Q: A lysine juts from one helix of this target, a bacterial DUF4160 domain-containing protein, beside a strand bearing hydrophobic side chains. The binder is a 94-residue minibinder.

Target sequence: MPTILNINGFRFVIWPSDHEPPHVHVFKGKGEAKVYIGSGEMAPSFVLIHDLTKREARQIWDIVAEHQNQLLNAWEGIHGNLDN

Starting binder: QKKKKLKSKEEEKRISVVIELVKKAQKIIRKLGLSDAEAEEFMISAGEAVYEILGDNEKLHNKVLKQLSGEDSIFFFNAVIYYEESVKKEEAEQ

Computed backbone of the complex, before any changes:
């Protein structure tokens, strides 16, 4: 199971079948989001948000921004292995 | 009682104005083909407008989010966050 982070009840998942740009899926109860991770000076941004409050979405954004390098490394590990 | 009804009606007008702003802004940004930097500045300006209309009122922000769907709701939240981050950046520089 490709759960990368589990923080504050949010599960952050990267699937092998996902396509660029690098993004993470986030789940909490019925709530769901997809977030472009960003890179370098590029900030994260939402590409899907469903059944989340502003506070929850803010928390997700902050976690992605804080863990940006970890999430990018996980993305590369998963998708770099699939390039063969 | 009467004052409470007028306040609620005022809040609904502000929510409606923001919803229309977001829908128009989202439509515009889809058409323009902006660079990443230009899109970021556009988003910050939209977020600033949202804050001018609603204030820092989480309840009103959530009411707007509940009435938006799809790409409009995504635009709303990205705009608000980008504006909030721009304010933090300016305050840190002072």
């Amino acid at each position: 199971m490709p759960t990368i982070l589990n923080i504050n009840g949010f599960r952050f998942v990267i699937w092998p079948s996902d396509h660029e740009p690098p993004h993470v899926h986030v789940f909490k109860g019925k709530g769901e989001a997809k977030v472009y991770i960003g890179s370098g000076e590029m900030a994260p941004s939402f590409v899907l948000i469903h059944d989340l409050t502003k506070r929850e979405a803010r928390q997700i954004w902050d976690i992605v921004a804080e863990h940006q390098n970890q999430l990018l490394n996980a993305w590369e590990g998963i998708h770099g292995n699939l390039d063969n | 009682q009467k004052k409470k009804k007028l306040k609620s009606k005022e809040e609904e007008k502000r929510i409606s104005v923001v919803i229309e702003l977001v829908k128009k802004a989202q439509k515009i940004i889809r058409k323009l083909g902006l660079s990443d930097a230009e899109a970021e500045e556009f988003m910050i300006s939209a977020g600033e407008a949202v804050y001018e209309i609603l204030g820092d009122n989480e309840k009103l922000h959530n009411k707007v989010l509940k009435q938006l769907s799809g790409e409009d709701s995504i635009f709303f939240f990205n705009a608000v966050i980008y504006y909030e981050e721009s304010v933090k950046k300016e305050e840190a520089e002072q």

How do they meet?

A: That lysine is the target's K54, and the binder's second, third and fourth helices all reach it. The fourth also lies along the target's strand, from S45 to I49, and meets its helical R58 and W61. Every structure and binding effect here comes from computation, with nothing measured. Each variant mutates the running best binder, initially the starting design, and is compared with it. Mutations carry forward only where I say so.

Q: Do N62→Q and I74→L together push affinity up or down?

A: Down, by prediction. On the third helix, Q62 keeps the hydrogen bond to the target's K54 backbone and adds contact with its T53. On the fourth, L74 still covers the target's F46, V47 and L48 and also reaches I49. The binder's Y51 loses its hydrogen bond to K54, but the cause of the decline is unclear.

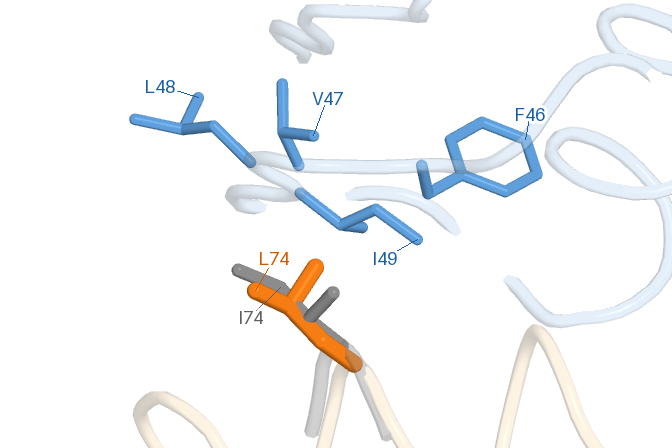
I74→L beside the target's F46, V47, L48 and I49, with the old side chain gray, the new one orange and target residues blue. Only one of the repeated predictions is pictured each time, with dashes for its possible hydrogen bonds; the text goes by what most predictions agree on, which may be fewer bonds.

Q: Should I expect E84→V with E85→L to boost binding?

A: No, expect a steep decline. These fourth-helix glutamates form salt bridges to the target, E84 with K54 and R58, and E85 with R58. Hydrophobic replacements cannot pair with those charges, which may be why no reliable bound arrangement emerges.

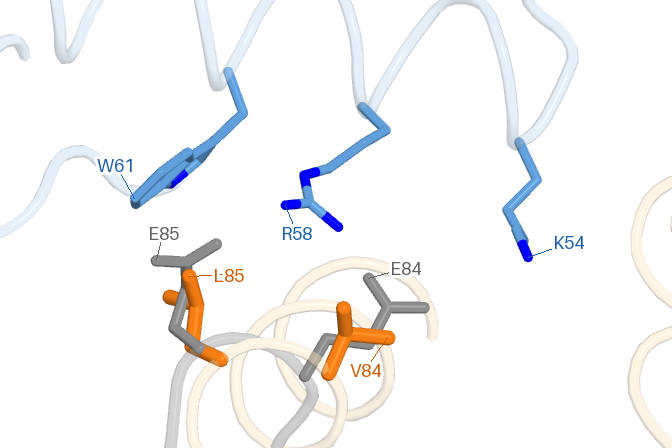
E84→V and E85→L with the target's K54, R58 and W61.

Q: If we introduced L65→M and I81→L, should the binder improve?

A: No, a decline is predicted. M65, on the third helix, stays against the target's K54 and adds T53. L81, on the fourth, meets the target's F46, R58 and W61 just as isoleucine does. The contacts don't account for the loss.

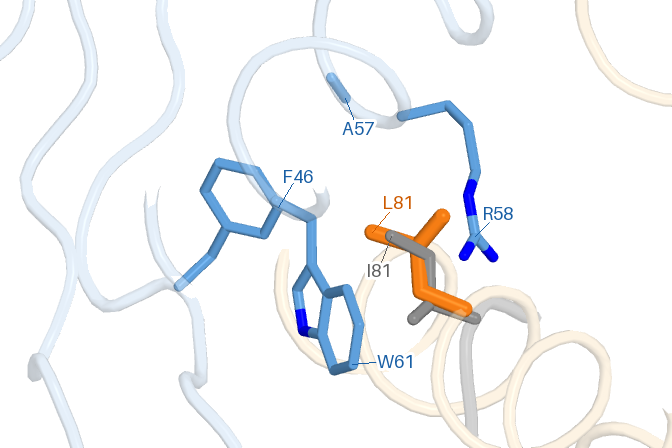
I81→L among the target's F46, A57, R58 and W61.

Q: Does the variant with N62→T and E85→Q hold the target more tightly?

A: Seemingly not; its modelled grip loosens sharply. T62 loses the hydrogen bond to the target's K54 backbone. Q85 stays against the target's W61 and hydrogen-bonds to its D62, but gives up the R58 salt bridge. New hydrogen bonds from the binder's H61 and Y82 apparently cannot compensate.

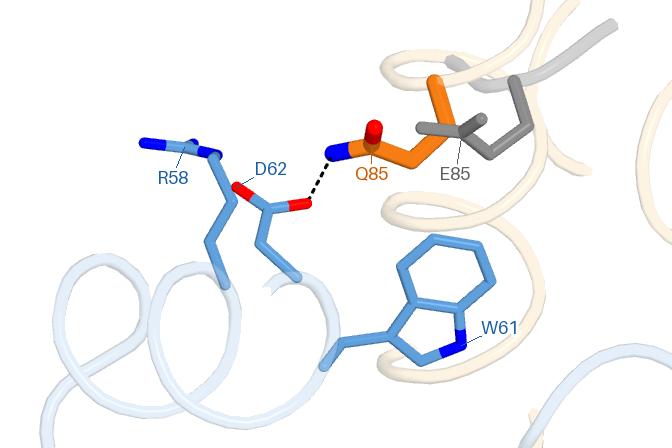
E85→Q near the target's R58, W61 and D62.

Q: Which way do L65→F and E84→D move affinity?

A: Far down, in the prediction. The bulkier F65 leaves the target's K54 for I49, while the shorter D84 bridges to R58 alone. Both let go of the lysine, a plausible cause, though their effects cannot be separated.

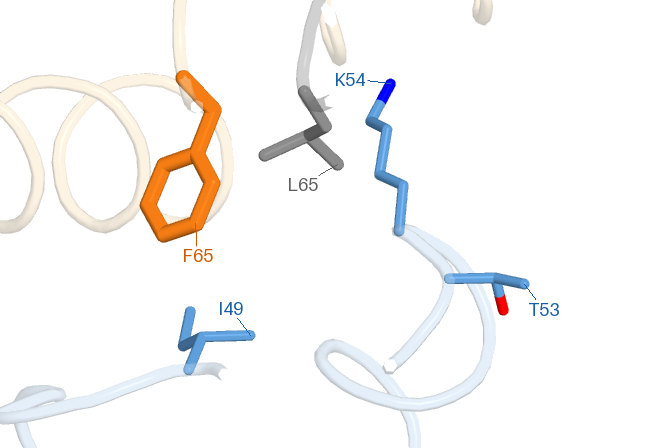
L65→F beside the target's I49, T53 and K54.

Q: Is V17→I likely to boost binding?

A: No, expect essentially no change. This first-helix position has no lasting contact with the target as either valine or isoleucine.

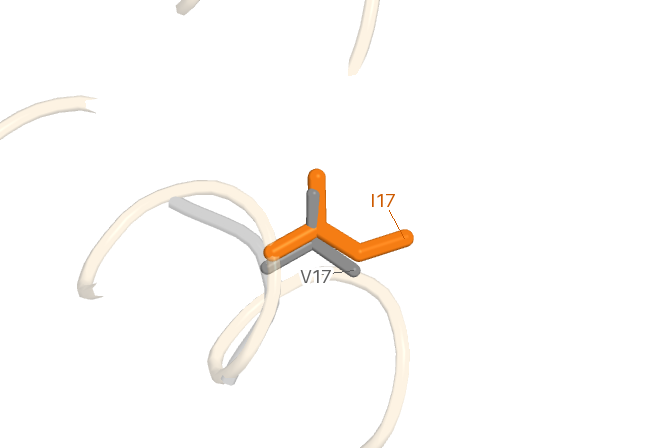
V17→I, with no target residue close enough to draw.

Q: Would E85→D improve the binder?

A: No, expect a decline. Aspartate keeps the salt bridge to the target's R58 and the contact with W61, and no longer sits near its like-charged D62. The binder's Y82 even gains contact with the target's A43 and W61. That leaves the drop unexplained, although glutamate's longer reach may give better geometry.

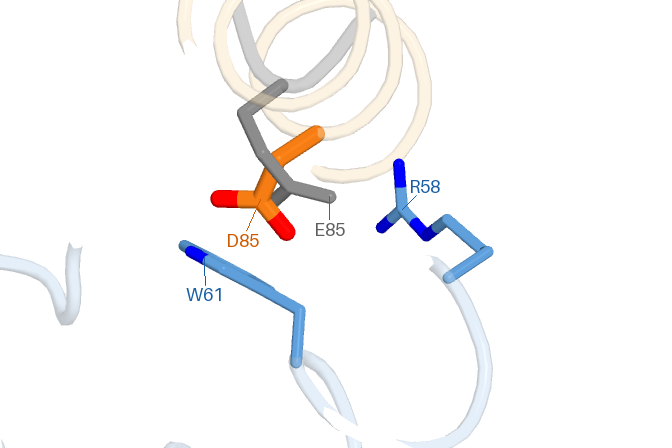
E85→D with the target's R58 and W61.

Q: Does the K4→N variant grip more tightly?

A: Seemingly not; the predicted grip stays similar. The mutation removes a charge near the start of the first helix, where neither side chain engages the target.

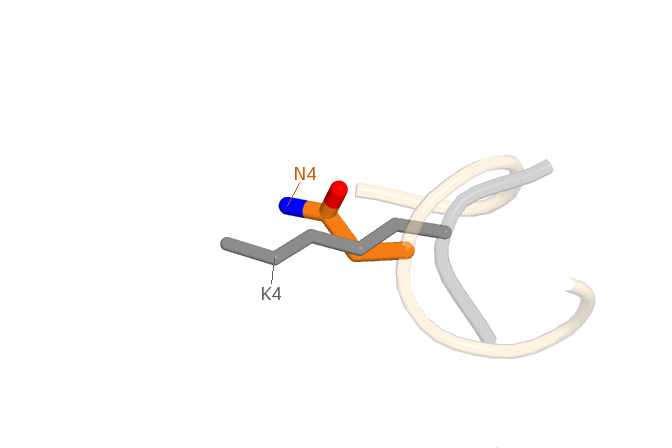
K4→N, with no target residue in drawing range.

Q: I'd welcome your opinion on whether E58→L with N62→F raises or lowers affinity.

A: It lowers predicted affinity greatly, leaving no trustworthy pose. On the third helix, E58 forms a salt bridge with the target's R55, and N62 hydrogen-bonds to its K54 backbone. Leucine and phenylalanine side chains can do neither, so this polar patch probably loses its partners.

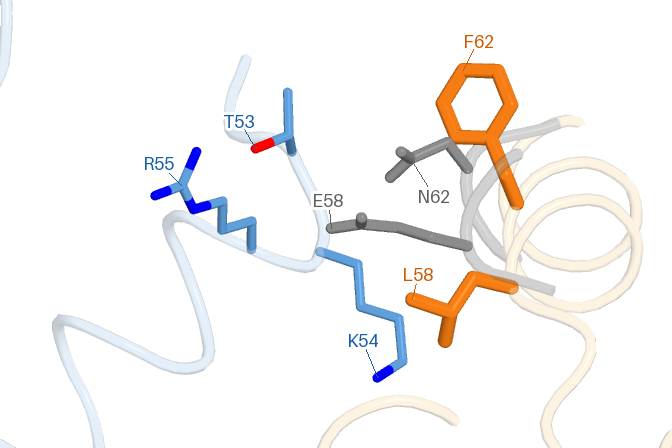
E58→L and N62→F by the target's T53, K54 and R55.

Q: Should I expect a boost from E84→P?

A: No, expect a large decline, with no dependable model of the complex. Proline removes the salt bridges to the target's K54 and R58. It also lacks the backbone NH that a helix needs, so both lost charge and distortion may contribute.

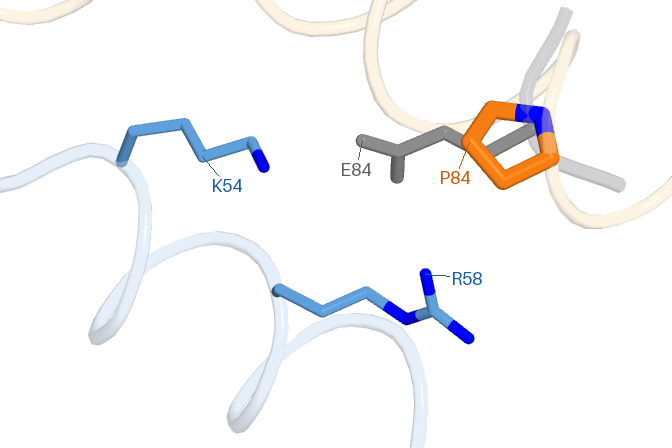
E84→P next to the target's K54 and R58.

Q: If we introduced Y51→L and V80→L, would the binder improve?

A: No, weaker binding is predicted. On the second helix, L51 has no hydroxyl to hydrogen-bond with the target's K54 and loses contact. On the fourth, L80 presses against that lysine, which valine only grazes. Trading a polar partner for hydrophobic bulk may suit its charged tip poorly.

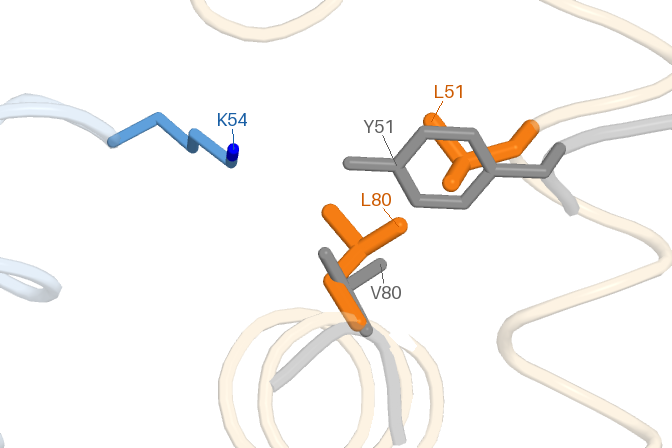
Y51→L and V80→L around the target's K54.

Q: Does the variant with A46→V and I74→V hold on more tightly?

A: Seemingly yes, by prediction, and it becomes the running best. The binder's position 46, on the second helix, makes no sustained target contact either way. The smaller V74 still covers the target's F46, V47 and L48, while the binder's I81 loses contact with R58. Valine may sit more comfortably against the strand, but either mutation could be responsible.

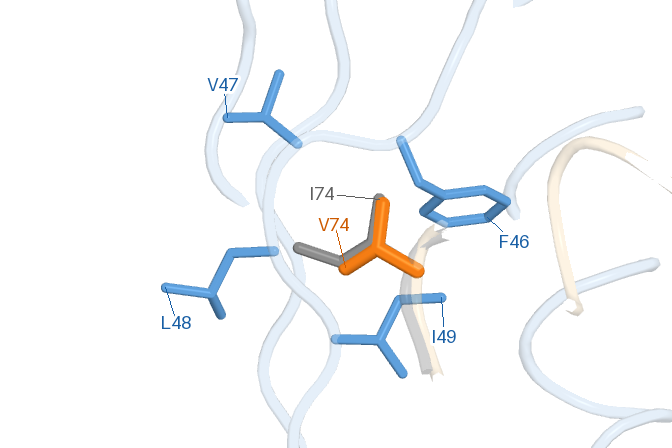
I74→V against the target's F46, V47, L48 and I49.

Q: Does V18→A send affinity up or down?

A: Neither direction, the prediction suggests. It trims a first-helix side chain that stays clear of the target before and after.

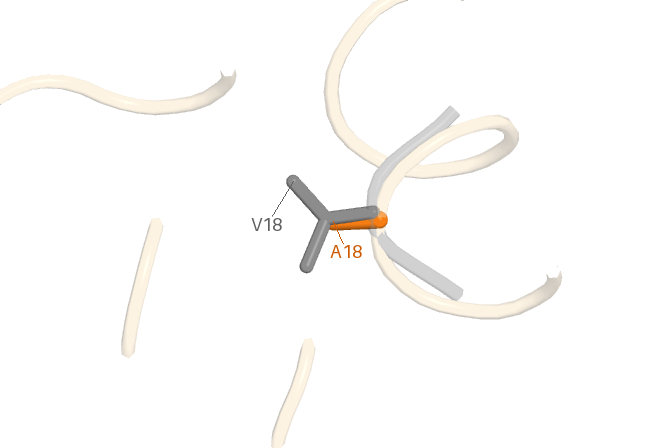
V18→A, with no target residue near enough to show.

Q: Should S45→T with E58→D boost binding?

A: No, expect little change. The binder's position 45, on the second helix, stays off the target. In the running best, E58 rests against the target's R55 and hydrogen-bonds to its backbone, whereas D58 forms a salt bridge with K54. One polar interaction seems to substitute for another.

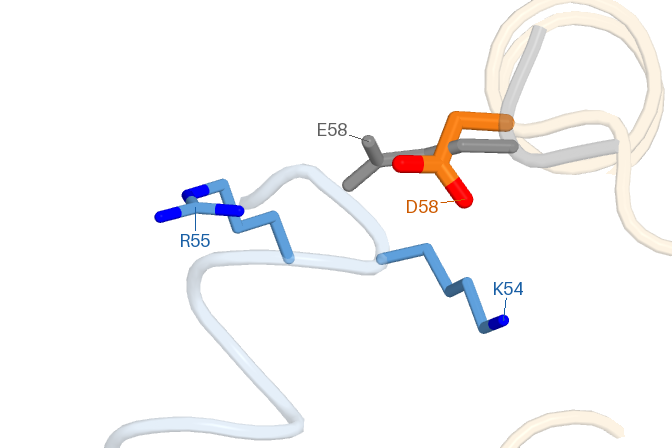
E58→D near the target's K54 and R55.

Q: Should we expect improvement from I81→K and E85→M?

A: No, expect a decline. I81 nestles against the target's F46 and W61, but K81 only brushes W61, and M85 gives up both R58 and W61. The binder's N78 also loses its hydrogen bond to the F46 backbone. Its E58 and H61 gain polar links to the target's K54, apparently too little to offset the loosened fourth helix.

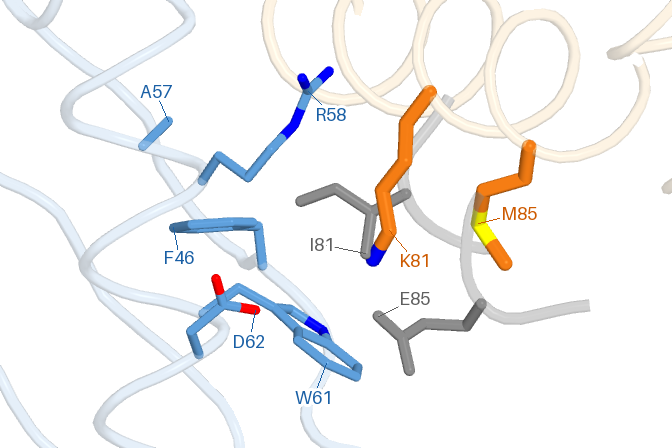
I81→K and E85→M facing the target's F46, R58, W61 and D62.

Q: Does the variant with K59→D and A79→S grip more tightly?

A: Seemingly yes; the modelled grip tightens, and both mutations join the running best. Neither position, on the third and fourth helices respectively, holds a target contact, though the binder's I81 regains the target's R58. A more negative binder might suit this positively charged site, but the contacts offer little explanation.

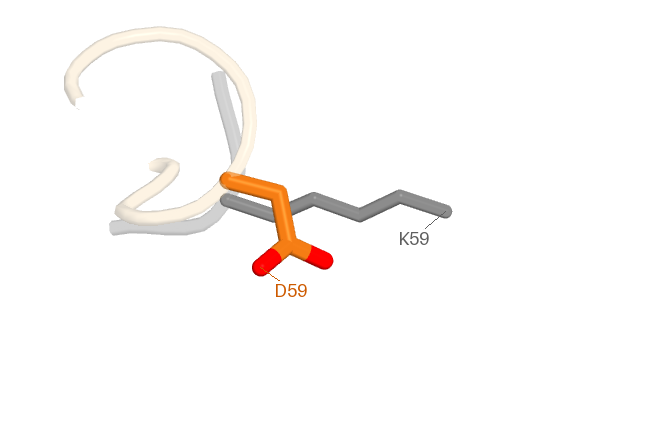
K59→D, with no target residue close enough to appear.

Q: Does F77→I push affinity up or down?

A: Up, by prediction, so it enters the running best. This fourth-helix phenylalanine touches the target's F46, I49, K54, A57 and R58, and isoleucine keeps all but R58. The binder's E58, L65 and I81 gain contact with the target's R55, T53 and F46 respectively, while its Y51 loses the hydrogen bond to K54. A smaller hydrophobic side chain may let the surrounding helices settle closer.

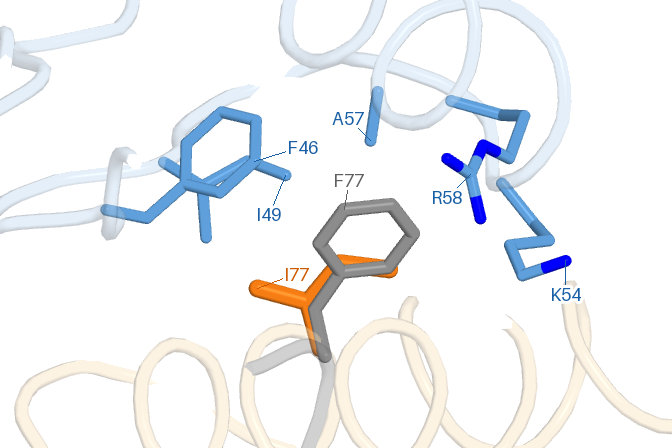
F77→I among the target's F46, I49, K54, A57 and R58.

Q: Should I expect R30→Q with A49→T to boost binding?

A: No, expect no real change. These positions lie on the binder's first and second helices, and neither engages the target before or after mutation.

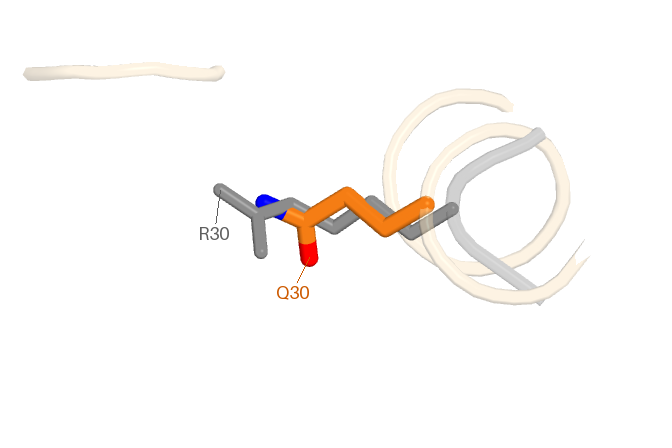
R30→Q, with no target residue within drawing distance.

Q: Which design comes out best overall?

A: The one carrying A46→V, K59→D, I74→V, F77→I and A79→S. It is predicted to bind far better than the start, with a confidently modelled interface.

Final binder: QKKKKLKSKEEEKRISVVIELVKKAQKIIRKLGLSDAEAEEFMISVGEAVYEILGDNEDLHNKVLKQLSGEDSVFFINSVIYYEESVKKEEAEQ

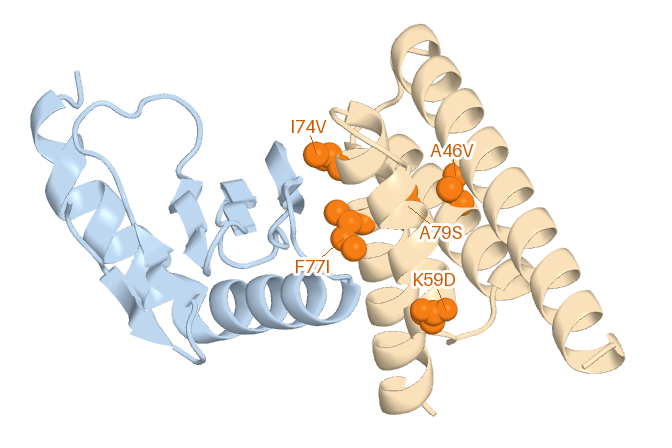
The final complex, with the target pale blue, the binder pale orange and side chains that differ from the start as orange spheres.

Q: What does this target want from a binder?

A: The predictions favor compact, branched hydrophobic side chains on the fourth helix: V74 over the target's F46 to L48, I77 against its F46, I49, K54 and A57, and I81 against its F46, R58 and W61. Of these, only I77 is supported by a lone mutation. Alongside them, the binder's N78 hydrogen-bonds to the target's F46 backbone.

They also favor glutamates at binder positions 84 and 85, facing the target's K54 and R58. On the third helix, they favor an acid at 58, asparagine at 62 for the target's K54 backbone, and leucine at 65 beside its T53.

Avoid proline at 84, shortening or neutralizing those glutamates, and hydrophobic replacements at 58 and 62, bearing in mind that much of this evidence comes from paired mutations. Extra contacts alone do not promise better predicted binding, and the first-helix mutations tried make little difference.